# A minibinder along the strand edge of a thioesterase-like protein

The target was a fluoroacetyl-CoA-specific thioesterase-like domain-containing protein from Actinomycetes: MELPAGLTARVELTVTDADTAQTLGSGDVPVLGTPRVLALAEAATVLATTSRLPSGATTVGTSIQLTHLRPTPIGGTVVAVARLSTVDGKRLRFDVSVRDGEIEVATGTVERVLVDRHRFVTAALGESSAAEPA

The starting design was a minibinder of 71 residues: NLSDDEVDDYVLEAIVRAGGQKLKFTLDLPGTRREARAAGRRLGRQILQSQPPEAEVSLELNIILASEVAQ

Folding the sequences together gives this model.
């Protein structure tokens, strides 16, 4: 396994109308929505391992725990940082933080599993592909 | 100024606009420039594959030295 603990990545988001709770359908407030913060943190975990995965492999998310501490307005910028903290066979655990400058906007953990991409997708789609429309 | 096989601290930046989002991915890639370019190509492919088939995506990839970013 060539996934050493300590792998890191950063994903920066400049908040637009597309990222707000209002646009995501979770209220009428024009600030960065919590679902987008979760997605940003997860994207950082994907990026952290992407250059080290074997051919044909991917990772899939299995658990996310994140606390969203502060709102961010449209035009604000946040940076998600993910760091691979534990590798246990195919199970990967990441520490994640989201910051606006030095202010912590969110913090948490993400678990992902290393899988064969083709096999995973085929299994997920298998029985549905046999269905015929009426 | 570095050769493709000299080891250094490279930074990959990917700037993506898709579906009204603007994202900047930054990945530290210690190693060779050749390895960083290969990682950049893989990341670019993955970003495009993660988008809906008819999505309009703007993607810019840059590989720079970490020391040049610190300036």
């Amino acid at each position: 396994m060539e996934l050493p603990a300590g792998l890191t990545a950063r994903v920066e988001l400049t908040v637009t109308d597309a990222d707000t709770a209002q646009t995501l359908g979770s209220g009428d407030v024009p600030v960065l929505g919590t679902p987008r913060v979760l997605a940003l943190a997860e994207a950082a975990t994907v990026l952290a391992t992407t250059s080290r995965l074997p051919s044909g492999a991917t990772t899939v998310g299995t658990s996310i725990q994140l606390t969203h501490l502060r709102p961010t307005p449209i035009g604000g910028t946040v940076v998600a940082v993910a760091r691979l903290s534990t590798v246990d066979g195919k199970r990967l655990r990441f520490d994640v933080s989201v910051r606006d400058g030095e202010i912590e906007v969110a913090t948490g953990t993400v678990e992902r599993v290393l899988v064969d991409r083709h096999r995973f997708v085929t299994a997920a789609l298998g029985e549905s592909s046999a269905a015929e429309p009426a | 100024n570095l050769s493709d096989d000299e080891v250094d601290d490279y930074v990959l930046e990917a700037i993506v606009r898709a579906g009204g989002q603007k994202l900047k991915f930054t990945l530290d890639l210690p190693g060779t420039r050749r390895e960083a370019r290969a990682a950049g190509r893989r990341l670019g492919r993955q970003i495009l594959q993660s988008q809906p088939p008819e999505a309009e995506v703007s993607l810019e990839l840059n590989i720079i030295l970490a020391s040049e970013v610190a300036q």

The site combined a target strand, running from T8 to T14, with a neighboring helix that carried V46, L47, T50 and S51. All structures here were predicted, and every statement about binding came from evaluating those models, with nothing measured in the laboratory.

The binder's second strand paired with the target strand, its K22, K24 and T26 making backbone hydrogen bonds to target T14, E12 and R10, respectively. Because side chains alternate sides along a strand, binder L23, F25 and L27 pointed the other way, toward target L13, V11, A9 and L47. The binder's first helix brought R42, L43 and Q46 against the target helix, and its loop residue G20 made a backbone hydrogen bond to target T16.

## The paired strands and the adjoining helices

Candidate 1 combined T26I in the binder's strand with Q49R in its helix. The takeaway for this pair was that predicted binding improved greatly. I26 kept the backbone hydrogen bond that threonine had made to target R10 and also packed against that residue. Isoleucine favors strands, and its hydrocarbon side chain suits the nonpolar stem of an arginine.

Binder Q49 had lacked a steady partner, whereas R49 lay near target R117, a meeting of like charges that offered no obvious benefit. Binder R42 also gained a hydrogen bond to the backbone of target T50. The new packing was a plausible source of the gain, but neither change was tested alone. Both were carried forward in the new running best.

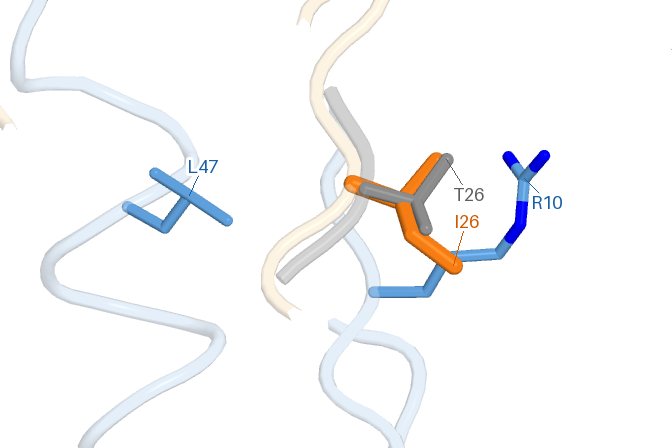
Binder T26I is shown with target R10 and L47, with the old side chain gray, the new one orange and the target's residues blue. Throughout, dashed lines are the polar contacts of just the one model drawn; a bond that most other predictions lack is treated as absent in the text.

Candidate 2 made the strand changes K22L and K24N. Were they adopted, the target would be expected to be held far more weakly. In the running best, these lysines paired through their backbones with target T14 and E12 and also lay against them; the variant could not be placed reliably on the target. Asparagine is a poor strand former and lacks the positive charge that could complement E12, although its effect could not be separated from that of the leucine.

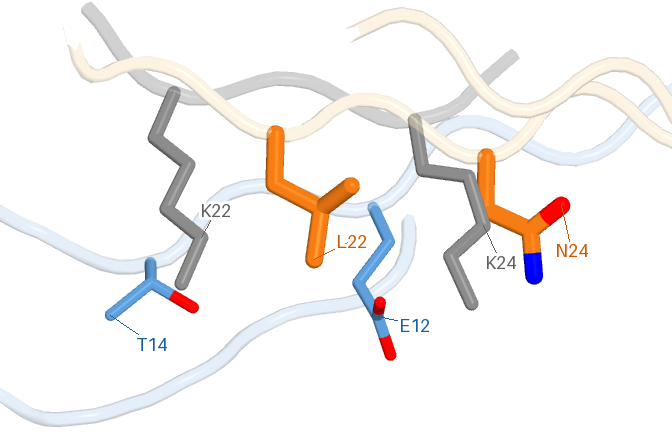
Binder K24N and K22L are shown with target E12 and T14.

Candidate 3 carried R42Q and L43M in the binder's helix. Relative to the running best, the pair seemed to leave predicted complex formation about unaffected. R42 had hydrogen-bonded to the backbone of target T50 and L53, while Q42 kept the bond to T50 and rested against T50 and S51. M43 covered target L47 as leucine had. Each replacement apparently did much of its predecessor's job, and neither was kept.

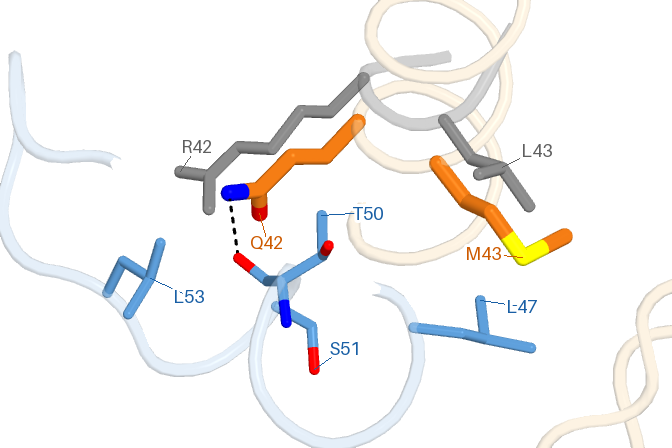
Binder R42Q and L43M are shown with target L47, T50, S51 and L53.

Candidate 4 introduced F25R in the strand and L43E in the helix. On the matter of these changes, predicted binding suffered severely. Binder F25 had packed against target V11 and L47, with binder L43 also meeting L47, and the variant had no convincing bound arrangement. Both changes put charges on a hydrophobic patch, where they would probably lose contact with water and receive little in return.

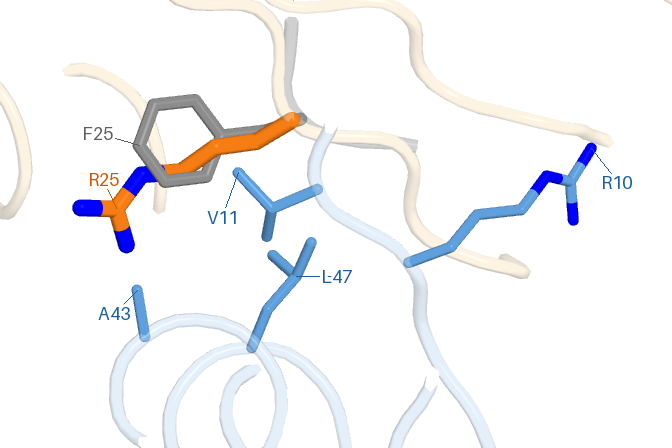
Binder F25R is shown with target R10, V11, A43 and L47, with the variant laid onto the earlier design's pose.

## The loop and the length of the binder strand

Candidate 5, G20L in the binder's loop, was predicted to reduce affinity sharply compared with the running best. Glycine had made a backbone hydrogen bond to target T16, and with leucine the binder's position became uncertain. Glycine fits tight spaces and adopts backbone angles that other residues resist, so either crowding or strain could have explained the loss.

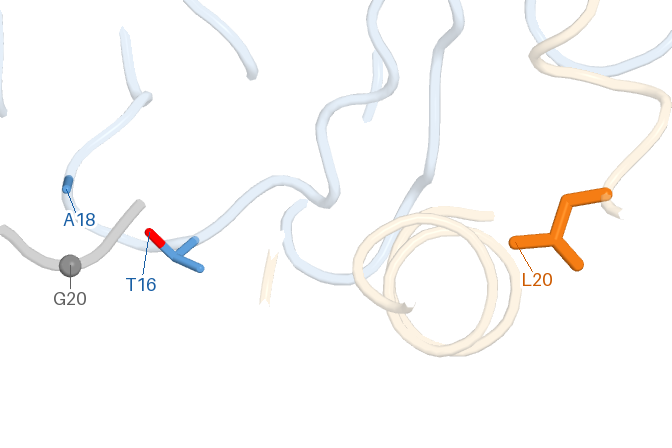
Binder G20L is overlaid on the earlier design's pose, beside target T16 and A18.

Candidate 6 changed adjacent strand residues with K22N and L23P. These changes severely compromised predicted affinity. Binder K22 had paired with target T14, and binder L23 had packed against target L13, but no dependable complex emerged for the variant. Proline lacks a backbone amide hydrogen and tends to distort strands, which made it a likely cause, though asparagine may have contributed.

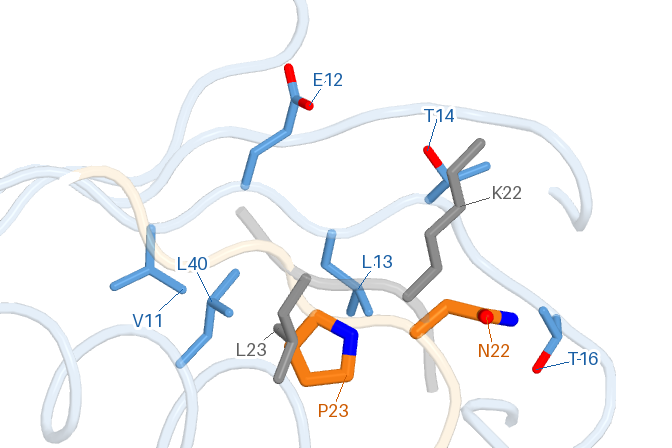
Binder K22N and L23P are shown with target V11, E12, L13, T14, T16 and L40.

Candidate 7 paired L27G in the strand with A39G in the helix. The upshot was that modelled binding deteriorated greatly. Binder L27 had rested on target A9 and L47, while binder A39 had only grazed target S51. With both side chains gone, the binder found no well-defined position. The glycines probably removed useful hydrophobic surface and loosened the strand and helix.

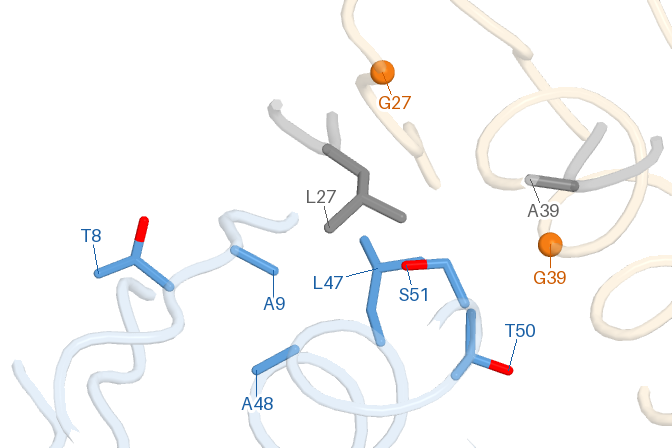
Binder L27G and A39G are laid onto the earlier design's pose, near target residues including A9, L47 and S51.

Candidate 8 placed K22F and L29F toward opposite ends of the binder strand. With these adopted, the target was predicted to be held more tightly. F22 kept the backbone pairing and packing that lysine had made with target T14, and F29, like leucine, scarcely reached target S51. Binder R42 lost its hydrogen bond to the backbone of target T50. The contacts did not explain the gain, although aromatic residues suit strands and might have steadied this one. Both changes entered the running best.

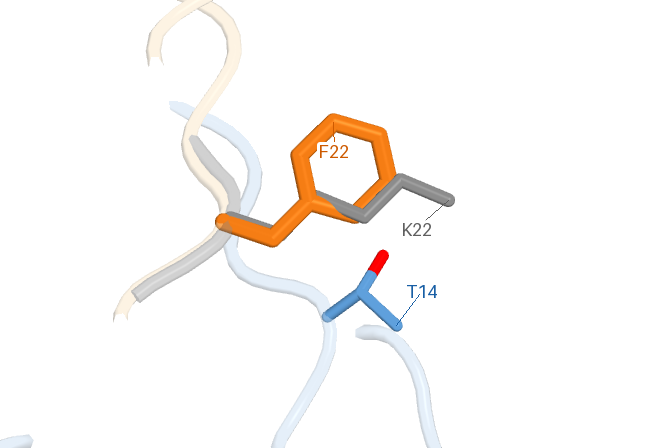
Binder K22F is shown with target T14.

Candidate 9 combined F25K in the strand with G40L in the helix. Relative to the running best, the pair seemed to strongly disfavor complex formation in the prediction. Binder F25 had covered target V11 and L47, binder G40 had made no consistent target contact, and the variant could not be positioned with confidence. Lysine may have been a poor match for the nonpolar patch, while leucine may have crowded the binder's own fold.

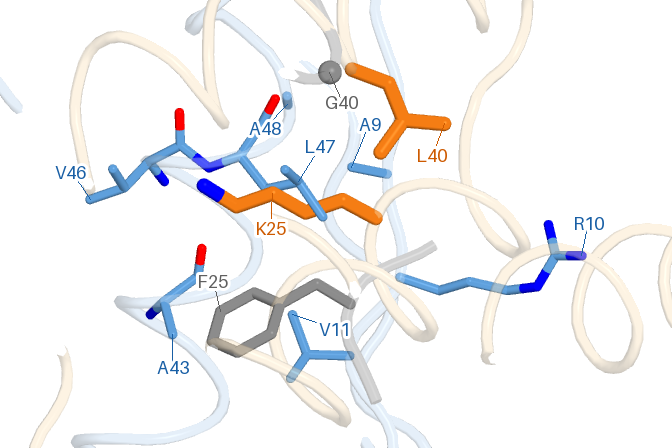
Binder F25K and G40L are overlaid on the earlier design's pose, with target residues including V11, A43, V46 and L47.

## The binder's sheet and its flanking loop

Candidate 10 made the change S58R in the binder's third strand. As for predicted binding, it was essentially unaffected. Neither serine nor arginine had a steady contact with the target, so the added length and charge apparently had nothing there to act on. The running best kept S58.

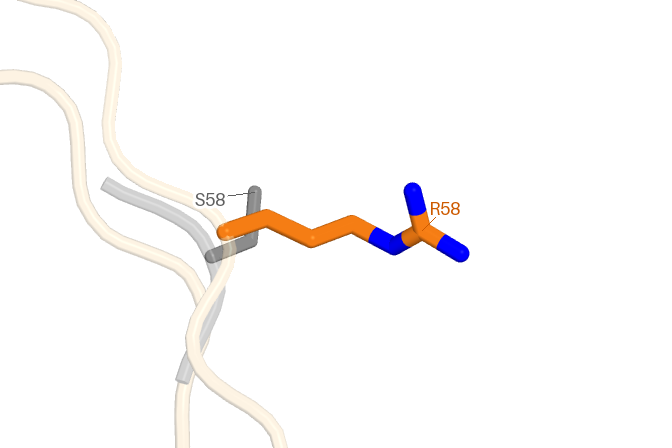
Binder S58R is shown with no target residue close enough to be drawn.

Candidate 11, I26Y in the pairing strand, was predicted to preserve affinity compared with the running best. Tyrosine retained both the backbone hydrogen bond and the packing with target R10. A branched hydrocarbon and an aromatic ring therefore seemed about equally able to lie against this arginine. I26 stayed in place.

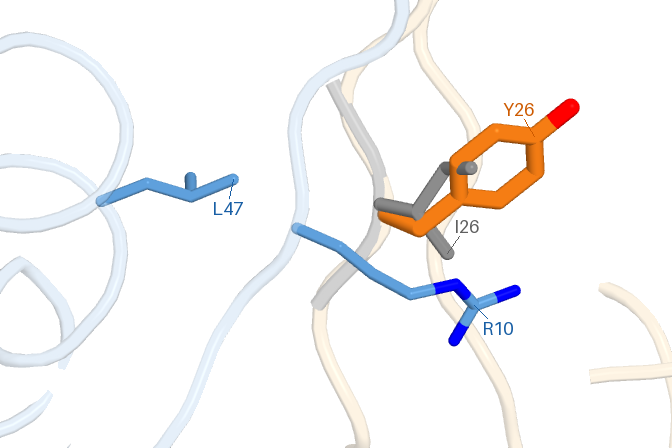
Binder I26Y is shown with target R10 and L47.

Candidate 12 joined G19A in the loop to I26M in the strand. The changes badly compromised computed affinity. Binder G19 had just brushed target A18, and binder I26 had paired and packed with target R10; the variant gave no trustworthy bound structure. Since position 26 had accepted tyrosine, the loss of a loop glycine was a reasonable suspect, but the flexible methionine could not be cleared.

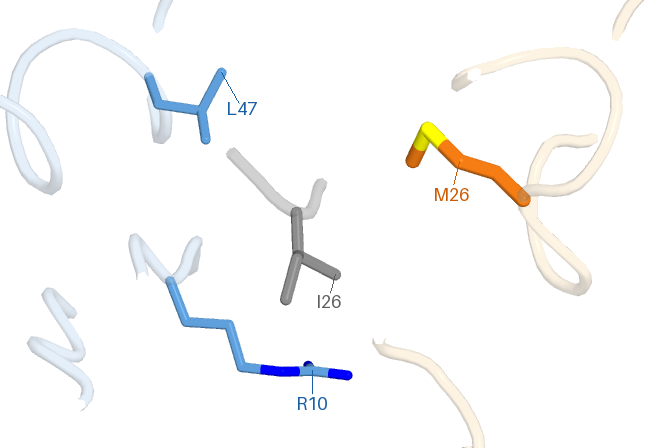
Binder I26M is laid onto the earlier design's pose, with target R10 and L47.

Candidate 13 carried F25Y in the strand. The takeaway here was that predicted binding held steady. Tyrosine sat against target V11 and L47 just as phenylalanine had, suggesting that the ring did the work and the added hydroxyl was tolerated. The running best retained F25.

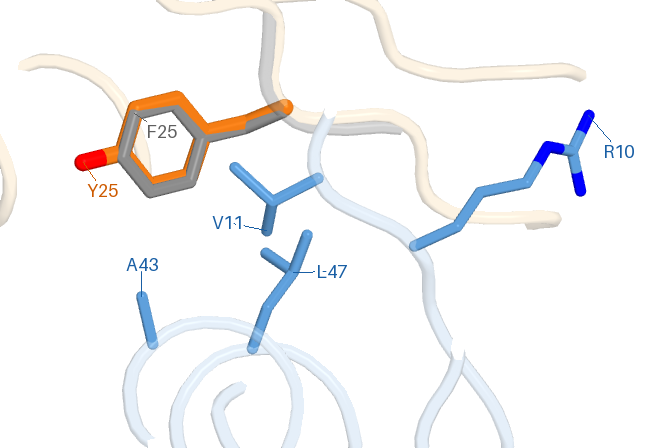
Binder F25Y is shown with target R10, V11, A43 and L47.

Candidate 14 introduced Q21Y at the beginning of the pairing strand. Were it adopted, the target would be held far more weakly, according to the prediction. Both glutamine and tyrosine packed against target R36, so the contacts left the loss unexplained. A slim, flexible amide may have suited the surroundings of this arginine better than a bulky ring.

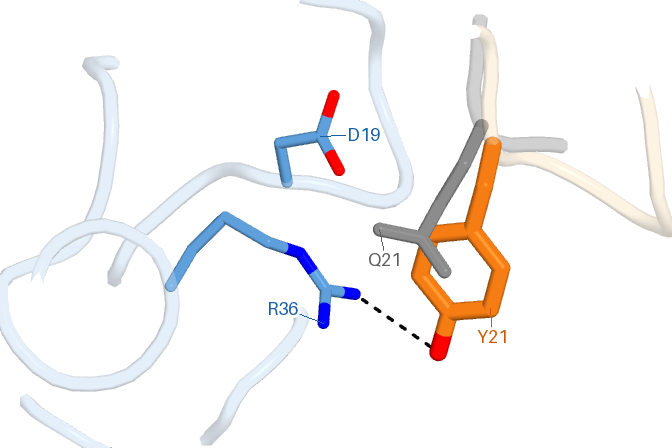
Binder Q21Y is shown with target D19 and R36.

## The surface around target L47 and S51

Candidate 15 made the strand changes F22H and L27F. Against the running best, they appeared to strongly disfavor the modelled complex. H22 maintained pairing and packing with target T14, and F27 met target L47 as leucine had, but binder Q46 lost its hydrogen bond to target T50. The larger residue at 27 might have disturbed the fit between the helices, or the more polar histidine might have served the strand less well.

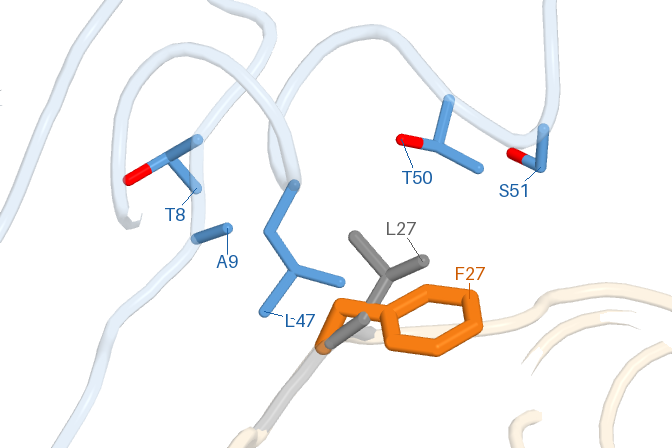
Binder L27F is shown with target T8, A9, L47, T50 and S51.

Candidate 16 carried K24H and L27N, also in the strand. In this case, predicted binding suffered greatly. H24 kept the backbone pairing with target E12 and added a hydrogen bond to it. Where L27 had packed against target L47, N27 touched both A9 and L47 and hydrogen-bonded to the L47 backbone. Binder Q46 also gained packing against target V46.

Added contacts thus came with a poorer prediction. One possible reason was that burying a polar amide in place of leucine cost more than its hydrogen bond repaid, although the histidine could have shared responsibility.

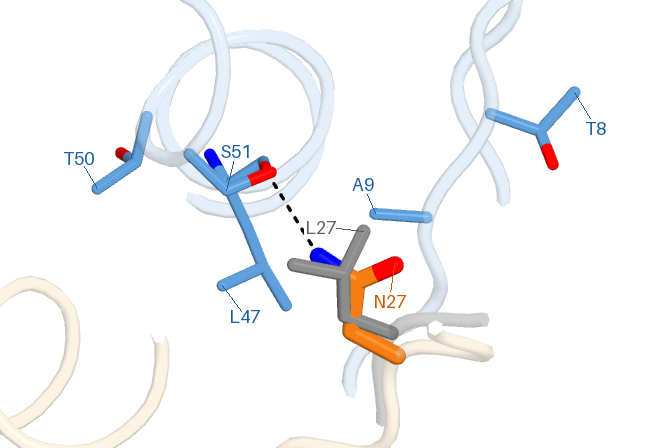
Binder L27N is shown with target T8, A9, L47, T50 and S51.

Candidate 17, L43I in the helix, was predicted to enhance affinity compared with the running best. Isoleucine packed against target L47 as leucine had, and the differences appeared nearby. Binder L27 regained contact with target A9, and binder R42 gained hydrogen bonds to the backbone of target T50 and L53, while binder Q46 lost its bond to T50. Moving the side chain's branch closer to the backbone may have subtly reseated the helix. L43I was carried forward into the running best.

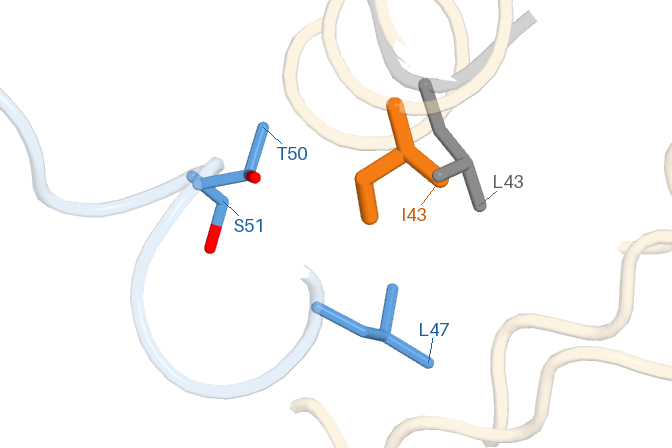
Binder L43I is shown with target L47, T50 and S51.

Candidate 18 combined F25L in the strand with R49E in the helix. The changes compromised predicted affinity. L25 still reached target V11 and L47, but E49 had no steady contact, whereas R49 had packed against target R117 despite their like charges. Binder Q21 lost a hydrogen bond to target R36, and binder Q46 traded packing with target V46 for a hydrogen bond to T50. Reversing the charge therefore produced no salt bridge, and leucine may have filled the hydrophobic patch less fully than a ring.

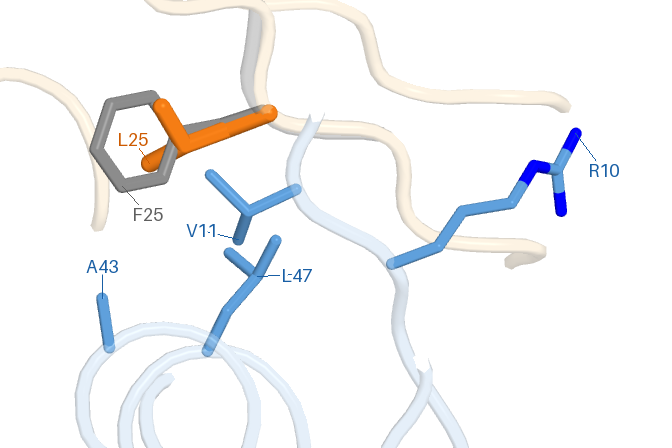
Binder F25L is shown with target R10, V11, A43 and L47.

Candidate 19 introduced F29N toward the end of the pairing strand. The result was that predicted binding deteriorated sharply. F29 had made only glancing contact with target S51, yet the asparagine variant had no reliable placement. So slight a contact hardly explained the loss, and a hydrophobic residue here may instead have supported the binder's own structure.

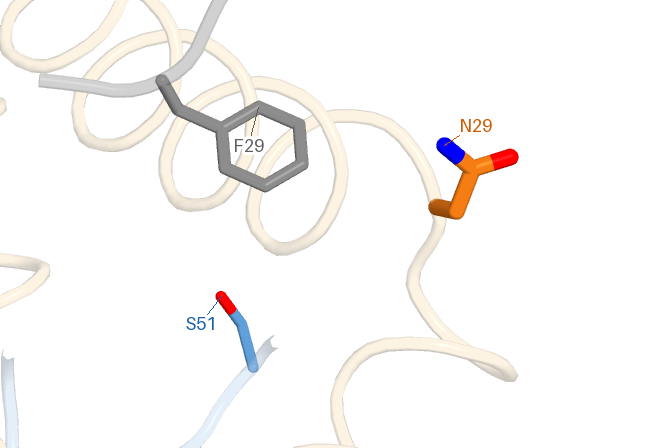
Binder F29N is overlaid on the earlier design's pose, beside target S51.

## The interface as a whole

The best design overall was candidate 17, which carried K22F, T26I, L29F, L43I and Q49R. It was predicted to bind far better than the starting design, and its interface was modelled with confidence.

Its sequence was: NLSDDEVDDYVLEAIVRAGGQFLKFILDFPGTRREARAAGRRIGRQILRSQPPEAEVSLELNIILASEVAQ

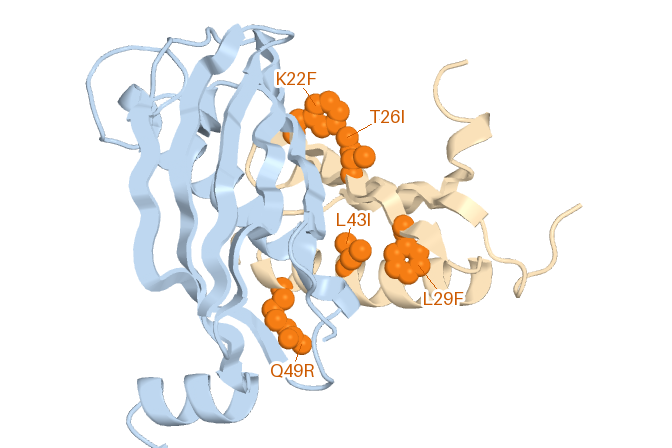
The whole final complex is shown with the target pale blue, the binder pale orange and the side chains that differ from the start as orange spheres.

The predictions favored a regular binder strand whose positions 22, 24 and 26 paired with target T14, E12 and R10. The best design had phenylalanine at 22 and lysine at 24, while isoleucine and tyrosine served about equally at 26. Polar contacts flanked this stretch, with binder Q21 hydrogen-bonding to target R36 and binder D28 forming a salt bridge with target R10.

On the strand's other face, they favored hydrophobic side chains of suitable shape: binder L23 against target L13, an aromatic ring at 25 against target V11 and L47, and leucine at 27 against target A9 and L47. From the binder's helix, isoleucine at 43 was preferred to leucine for covering target L47. A long hydrogen-bond donor at 42 reached the target backbone around T50, while binder Q46 packed against target V46 and T50, and binder R49 against target R117.

The clearest things to avoid, each tested alone, were leucine in place of binder G20, tyrosine in place of Q21 and asparagine in place of F29. Paired changes argued less directly against charges at binder positions 25 and 43, proline in the pairing strand, and glycine, asparagine or phenylalanine at 27. Overall, the predictions favored an intact glycine loop leading into a well-paired strand, with closely fitting nonpolar side chains around target L47.